The starting design was a 71-residue helical minibinder directed at the sporulation inhibitor of replication protein SirA, from Bacillaceae.

Target sequence: MKFYRLYWIENEIADYFYGRERSFFNLFRESGSADGPLREVIKSQINYITRCIPFLPFNRAISQALASKREFKQSENQFHIESSCGQNTAKIRLLDRYIEVELQGHSSDWDAYIFEVLRKLDGRLFAIDIENEQFGWLKPIKVRKFI

Starting binder sequence: QLTDEELVRAAREQAEALLGLVSSRSSVSDDDVDELRSRFDEVLSNIKSPRVKQFLLYQVYREFVDARRRQ

Folding the sequences together gives this model.
């Protein structure tokens, strides 16, 4: 079982802090453990540097990306997807500030397929895996080398 | 959504909240608090974007706290 959160980062912030992506990871990880006045600061920081997940457009984009040959079930804010063999599953849940992704199974091809579906969304999505301390952009942020 | 003036005010309020968290620790000297305040004042004065200001204040705070943990 693998768990990810995807945050939609404000364009200005993504550009300004290019190369400092661990700063995003540290903030998002600390949001789960902070208490007292620090918790309020961190909540405000997340609200200032991220965008609200736009449910209708993102829901439509995920549905369209899955429409080809995969079976899925959709409830109000959640997609449940299974591989044809039933050995691999995914849950994608759209929340106000982030997307939750649960992946179950043993196939790296399955994980890659689910992330390709998610890449149909905005390219400023920043994925974190707190348990394994991994993070990255769903799509590379282009940086011009000779400016 | 907040205006640029409201965001600047919020950034100043955040700086004071972070200073309060640091100054309440018995292991932090008045000189240390003054140093952090000076760094916050530089961010508030020199950075034009309100969103960038706020995230930089938090980053400066984290660097300050982490440096003291290593000592």
């Amino acid at each position: 079982m693998k768990f990810y959160r995807l945050y939609w980062i404000e364009n200005e912030i993504a550009d300004y802090f290019y190369g400092r992506e661990r700063s995003f990871f540290n903030l998002f990880r600390e949001s789960g453990s902070a208490d007292g006045p620090l918790r309020e600061v961190i909540k405000s920081q997340i609200n200032y540097i991220t965008r609200c997940i736009p449910f209708l457009p993102f829901n439509r984009a995920i549905s369209q990306a899955l429409a080809s040959k995969r079976e899925f079930k959709q409830s109000e804010n959640q997609f449940h997807i299974e591989s044809s063999c039933g050995q691999n599953t995914a849950k994608i849940r759209l929340l106000d500030r982030y997307i939750e992704v649960e992946l179950q199974g043993h196939s790296s091809d399955w994980d890659a397929y689910i992330f390709e579906v998610l890449r149909k969304l905005d390219g400023r999505l920043f994925a974190i895996d707190i348990e394994n301390e991994q993070f990255g952009w769903l799509k590379p942020i282009k940086v011009r080398k000779f400016i | 959504q907040l205006t640029d003036e409201e965001l600047v005010r919020a950034a100043r309020e955040q700086a004071e909240a972070l200073l309060g968290l640091v100054s309440s620790r018995s292991s932090v000297s008045d000189d240390d608090v003054d140093e952090l305040r000076s760094r916050f004042d530089e961010v508030l004065s020199n950075i034009k974007s309100p969103r960038v200001k706020q995230f930089l204040l938090y980053q400066v705070y984290r660097e300050f706290v982490d440096a003291r943990r290593r000592q």

All structures and binding changes described here came from a computational model, and none was measured.

The binder's third helix supplied most of the interface. Its F55 sat among SirA's F17, S23, F24, L27 and I49, while R51 and R62 formed salt bridges on either side with SirA's E10 and E30. The first helix lay against the target's P37, L38, V41, Q45 and Y48.

## Variant 1: S49K + R51N

In the loop before helix 3, S49 hydrogen-bonded to SirA's E12. R51 paired with the target's E10, touched its I13 and bonded to its Y48 backbone. Predicted binding was weaker, and the starting design remained the current lead. K49 gained a salt bridge to SirA's E12, but N51 only rested against the target's I13 and Y48. The new charge pair probably could not repay the loss of arginine's two polar links.

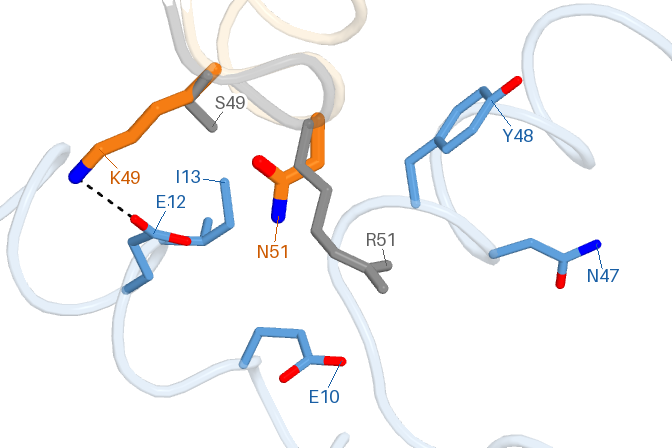
S49K and R51N near SirA's E10, E12, I13 and Y48, with old side chains gray, new ones orange and target residues blue. Throughout, dashed lines are the polar contacts of just the one model drawn; the description keeps to bonds found in a majority of the models.

## Variant 2: L2Y + V52I + Q59N

L2, in the N-terminal loop, had no regular partner. On helix 3, V52 touched SirA's E12 and Y16, and Q59 hydrogen-bonded to its S23. The variant scored above the starting design and became the current lead. Y2 now lay against SirA's Y48, while I52 and N59 kept their predecessors' partners. The added aromatic contact may have helped, as may isoleucine's extra carbon.

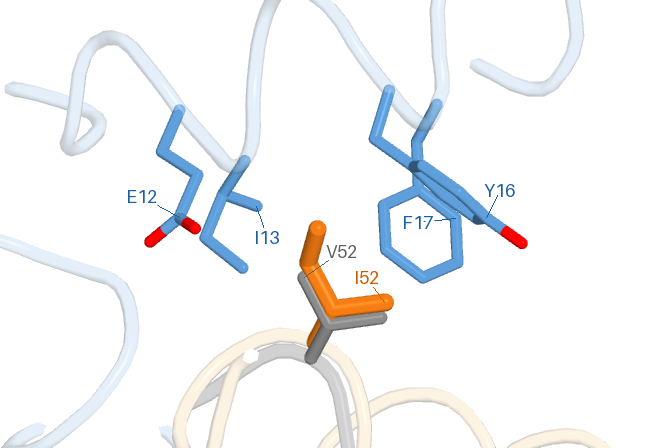
V52I beside SirA's E12, I13, Y16 and F17.

## Variant 3: Y2L + R51F + I52Y

Y2 touched SirA's Y48, R51 linked to its E10 and Y48 backbone, and I52 met its E12 and Y16. By the model, this variant was far less likely to bind. It could not be placed reliably, so its contacts were unknown. Losing a positive charge and crowding two rings beside the target's glutamates was a plausible cause.

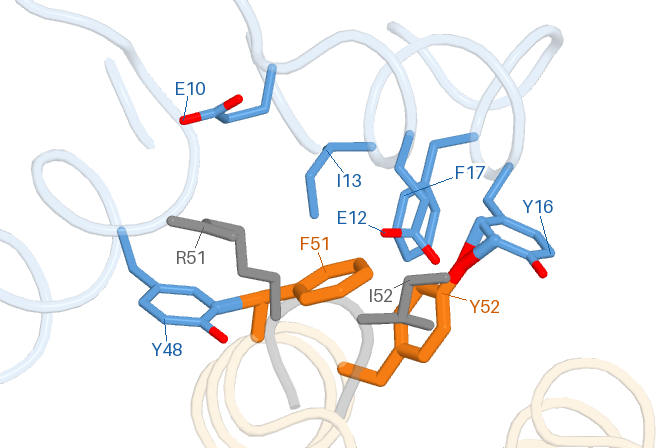
R51F and I52Y with SirA's E10, E12, Y16 and Y48.

## Variant 4: Y61F + R62Q

Farther along helix 3, Y61 rested on SirA's L38 and R62 paired with its E30. The mutations were predicted to destabilize the complex. F61 preserved the leucine contact, but Q62 found no lasting partner, and binder Y58 also lost its hydrogen bond to SirA's E30. Leaving that carboxylate without either partner seemed a likelier cause than the missing hydroxyl at position 61.

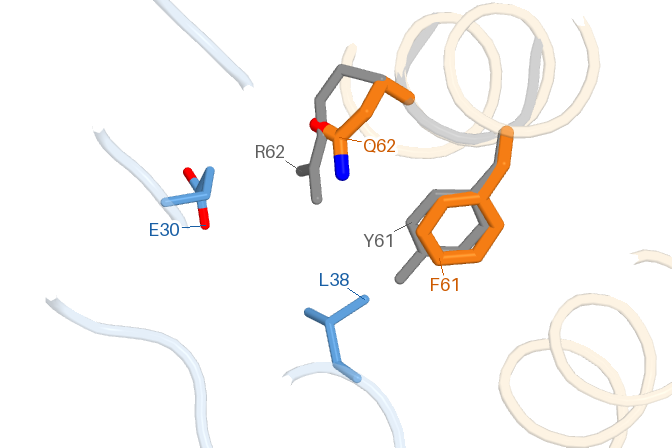
Y61F and R62Q next to SirA's L38 and E30.

## Variant 5: Q14W + F55L + N59S

Q14, on helix 1, touched SirA's V41 and hydrogen-bonded to its Q45. F55 filled the central hydrophobic pocket, and N59 bonded to the target's S23. Predicted binding was much weaker, and no dependable arrangement emerged. Leucine may have underfilled the pocket, tryptophan may have been too bulky, or serine too short.

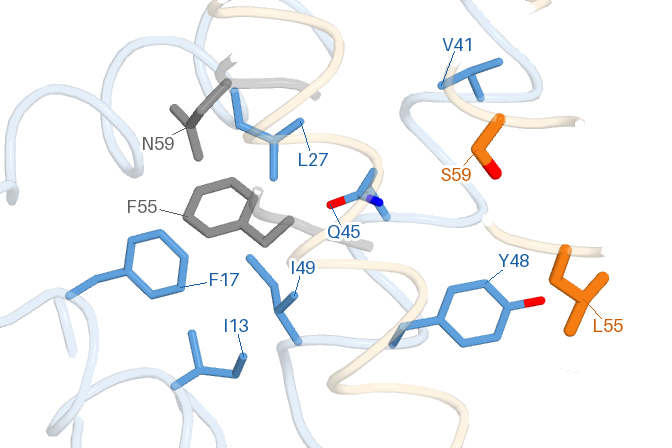
F55L and N59S laid onto the earlier design's pose, near SirA's F17, L27, Q45 and I49.

## Variant 6: Q14N + A17T

Both positions lay on helix 1, where Q14 bonded to SirA's Q45 and A17 only grazed its V41. The pair was predicted to stabilize the complex and was carried forward. N14 stayed against the target's V41 and moved its hydrogen bond to the target's S44. T17 reached SirA's P37 and V41, suggesting that its branched side chain covered nonpolar surface that alanine had left open. Either mutation could have contributed.

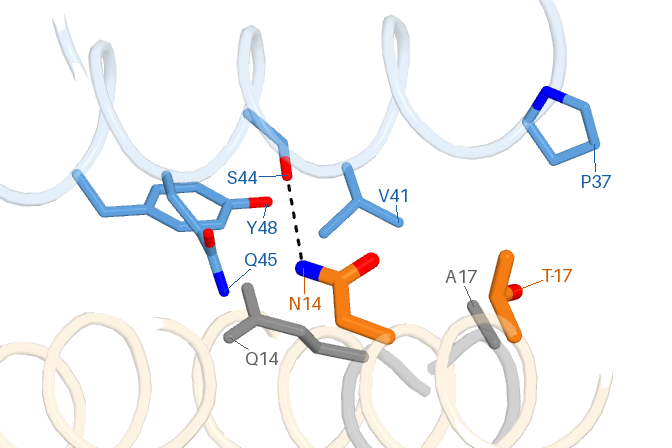
Q14N and A17T facing SirA's P37, V41, S44 and Q45.

## Variant 7: R51E + L57F

R51 held its salt bridge to SirA's E10 and also met its I13 and Y48, while L57 on helix 3 brushed the target's Q45. The variant scored below the current lead. E51 placed a negative charge near SirA's E12, binder S49 lost its bond to that same glutamate, and F57 made no consistent contact. Replacing attraction with repulsion was the probable problem.

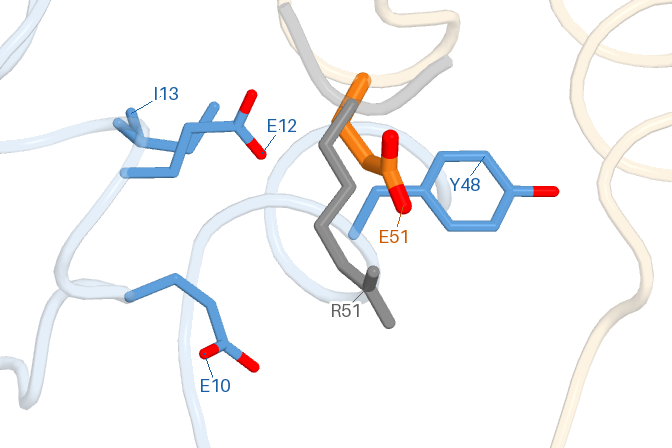
R51E among SirA's E10, E12, I13 and Y48.

## Variant 8: L7K + T17F + Y58Q

On helix 1, L7 touched SirA's Y48 and T17 covered its P37 and V41. On helix 3, Y58 lay against the target's N26, L27 and I42, hydrogen-bonding to its E30 and N26 backbone. The combination was predicted to be very harmful. With no trustworthy structure, contacts could not explain why, although two hydrophobic side chains had become polar and a small one bulky.

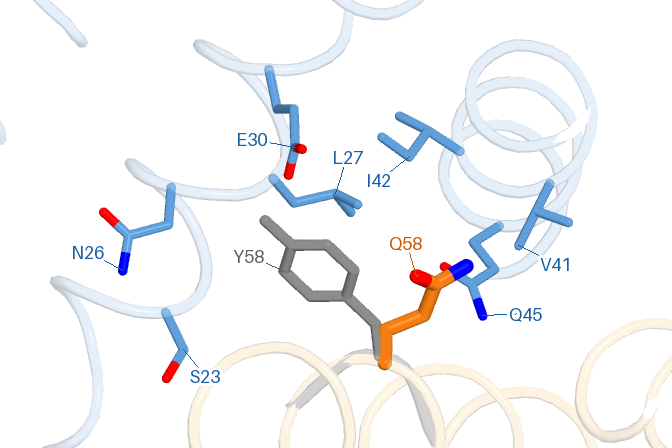
Y58Q superimposed on the earlier design's pose, with SirA's N26, L27, E30 and I42.

## Variant 9: A10V + L21F + L57N

Helix 1 residues A10 and L21 touched SirA's Y48 and L38, respectively, and L57 skimmed its Q45. The model rated this variant less likely to bind. V10 and F21 kept the same partners, so their extra bulk reached nothing new, and N57 had no stable contact. Binder R51 lost its salt bridge to SirA's E10, perhaps because the larger side chains shifted the fit.

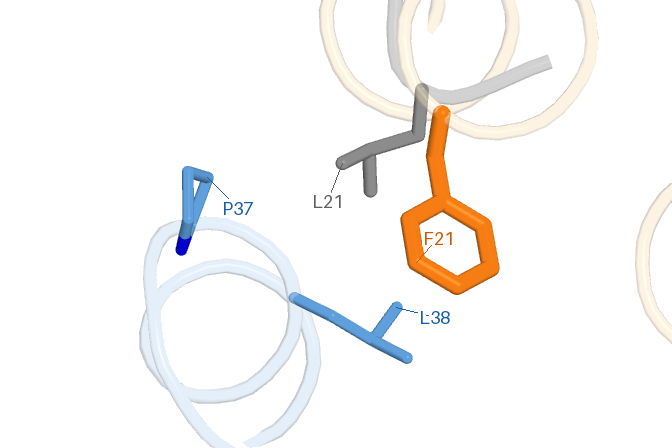
L21F beside SirA's P37 and L38.

## Variant 10: A10L + L21P + Y58F

A10 met SirA's Y48, L21 met its L38, and Y58 bonded to its E30 and N26 backbone. The variant scored far below the current lead. L10 and P21 both lost contact, and F58, lacking the hydroxyl, lay against the target's V41 and Q45 instead. Binder L18 picked up SirA's L38, but binder N14 and N59 lost their hydrogen bonds, and F55 parted from the target's L27. Proline may have distorted helix 1 and contributed to this broad rearrangement.

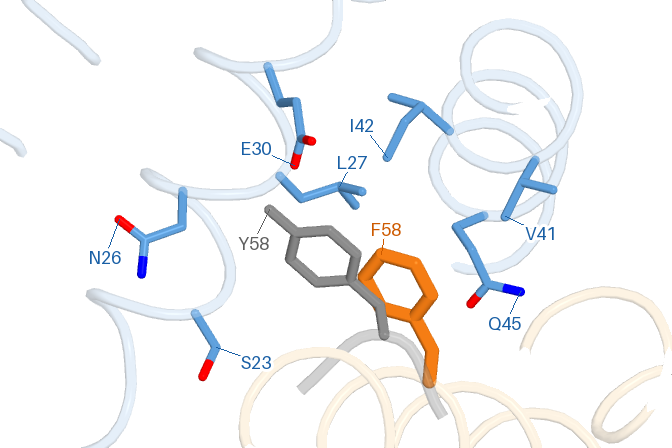
Y58F with SirA's N26, L27, E30, V41 and Q45.

## Variant 11: Y2R + I52V + L56I

Y2 rested on SirA's Y48. I52 and L56 shared the target's Y16 and F17, with I52 also touching its E12. Predicted binding weakened. R2 and V52 retained those partners, but I56 lost SirA's Y16, and binder N59 lost its bond to the target's S23. Thinner coverage of the two aromatic rings was a reasonable explanation, although two mutations from variant 2 had also been removed.

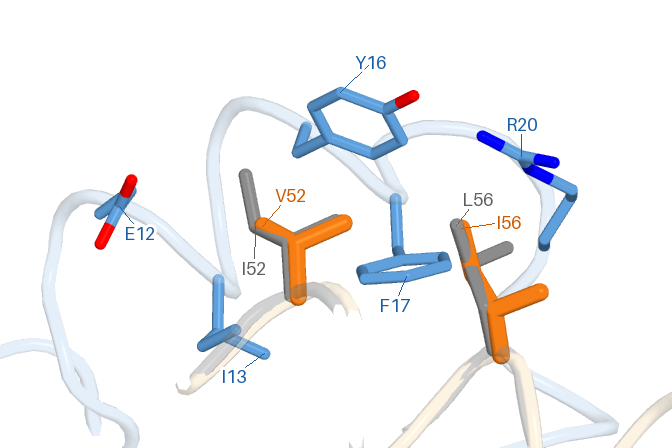
I52V and L56I against SirA's E12, Y16 and F17.

## Variant 12: N59S + Y61L

N59 hydrogen-bonded to SirA's S23, and Y61 leaned on its L38. These mutations were predicted to destabilize the complex severely. S59 only grazed the target's F17 and S23, and L61 made no persistent contact. Both replacements were probably too short to span the gap.

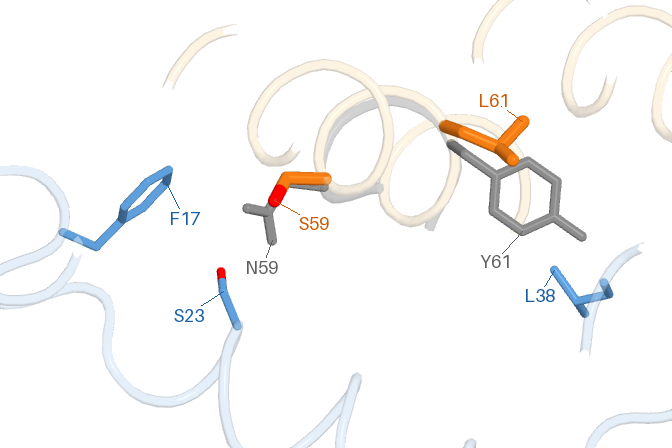
N59S and Y61L with SirA's F17, S23 and L38.

## Variant 13: V8T + K53A + Q54N

Neither V8 on helix 1 nor K53 on helix 3 engaged the target consistently. Q54 touched SirA's Q45 and Y48, bonding to the former through its own backbone. The set was predicted to be helpful, and the variant became the current lead. N54 kept both partners and now used its side chain for the hydrogen bond, while T8 and A53 stayed off the interface. Binder Y2 also reached SirA's N47, and R51 added a salt bridge to the target's E12. The shorter amide may have allowed a closer fit, though indirect effects of the other mutations were possible.

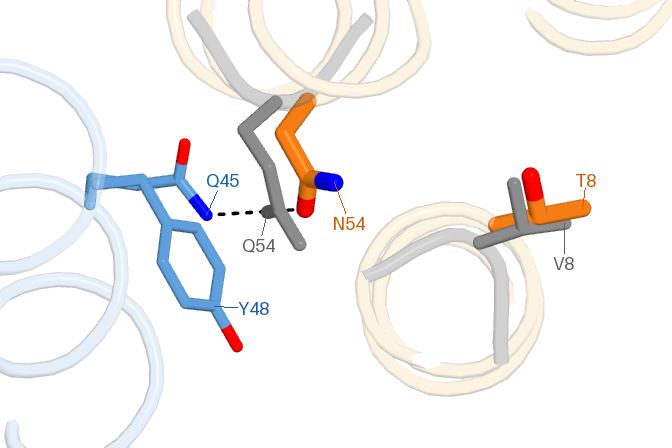
Q54N and V8T, shown with SirA's Q45 and Y48.

## Variant 14: F55T + L56I

F55 occupied the central pocket, and L56 covered SirA's Y16 and F17. Predicted binding was weaker than for the current lead. T55 touched only the target's F17, and I56 only its Y16. The Y2 and R51 contacts gained in variant 13 vanished, and N54 left SirA's Y48. New hydrogen bonds from binder N54 and N59 apparently could not make up for a largely vacated pocket.

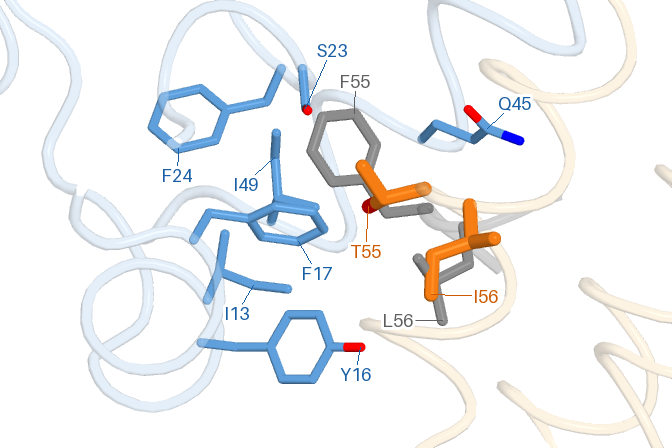
F55T and L56I among SirA's Y16, F17, S23, F24 and I49.

## Variant 15: I52L + L56P + Y58K

I52 touched SirA's E12 and Y16, and L56 its Y16 and F17. Y58 lay on the target's L27 and I42 while bonding to its E30. By the model, binding became much less likely. L52 settled against SirA's I13, Y16 and F17, and K58 formed a salt bridge with its E30 but lost its L27. P56 lost contact, and binder S49 gave up its hydrogen bond. Despite new contacts with the target's Q45, a proline within the main binding helix was probably costly, since it cannot donate a backbone hydrogen bond.

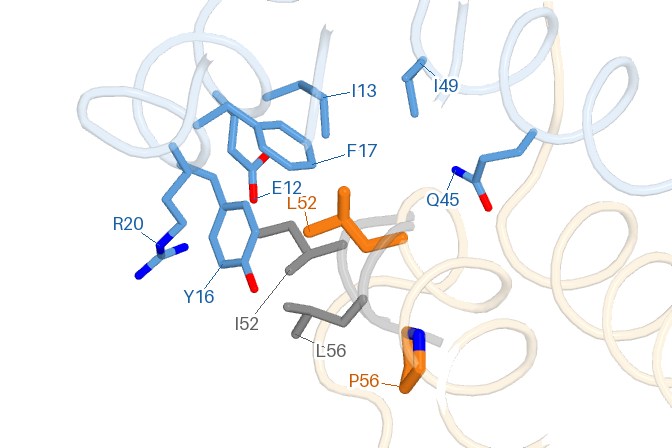
I52L and L56P near SirA's E12, I13, Y16 and F17.

## Variant 16: R12K + V22L

R12 and V22, both on helix 1, had no regular target partners. The mutations were predicted to be harmless but offered no clear gain, so the current lead stood. K12 and L22 also stayed off the interface, which probably explained the tolerance. Binder R62 gained packing against SirA's E30, while T17 and Y61 lost touch with the target's P37 and L38, respectively.

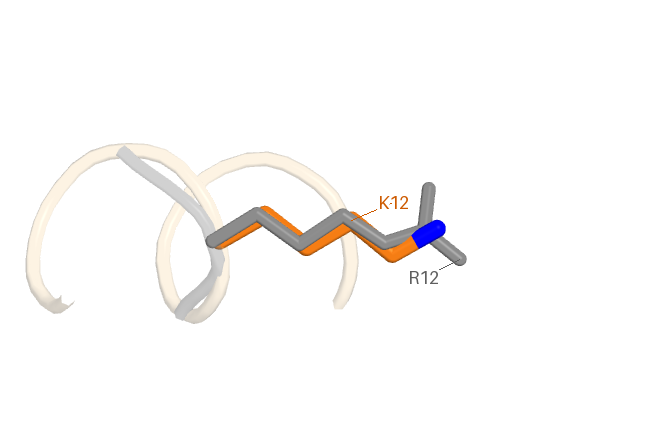
R12K, with no target residue close enough to be drawn.

## The final design

The best design was variant 13, which carried L2Y + V8T + Q14N + A17T + V52I + K53A + Q54N + Q59N. Its predicted binding was far stronger than that of the starting design, and its interface was modelled with confidence.

Final binder sequence: QYTDEELTRAARENAETLLGLVSSRSSVSDDDVDELRSRFDEVLSNIKSPRIANFLLYNVYREFVDARRRQ

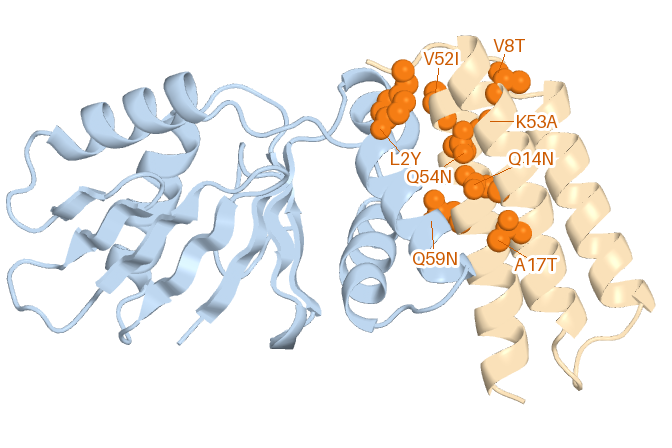
The whole final complex, with SirA pale blue, the binder pale orange and side chains that differ from the start as orange spheres.

## What SirA wants from a binder

Every variant combined mutations, so preferences at single positions remain inferences. The predictions favored a hydrophobic center on helix 3: phenylalanine at 55 for the pocket, isoleucine at 52 and leucine at 56 over SirA's Y16 and F17, and an aromatic ring at 61 to reach its L38. Tyrosine at 58 offered both a ring for the target's L27 and I42 and a hydroxyl for its E30.

Around that center, the model favored arginines at 51 and 62, facing SirA's E10 and E12 on one side and its E30 on the other. Asparagines at 14, 54 and 59 suited the target's S44, Q45 and S23. Tyrosine at 2 and threonine at 17 extended coverage over SirA's Y48 and its P37 and V41.

The predictions disfavored variants that removed either arginine, shrank positions 55 or 61 to nonaromatic residues, replaced the tyrosine at 58 or shortened 59 to serine. They also disfavored those that added large side chains to the contact face of helix 1 or put proline in either binding helix.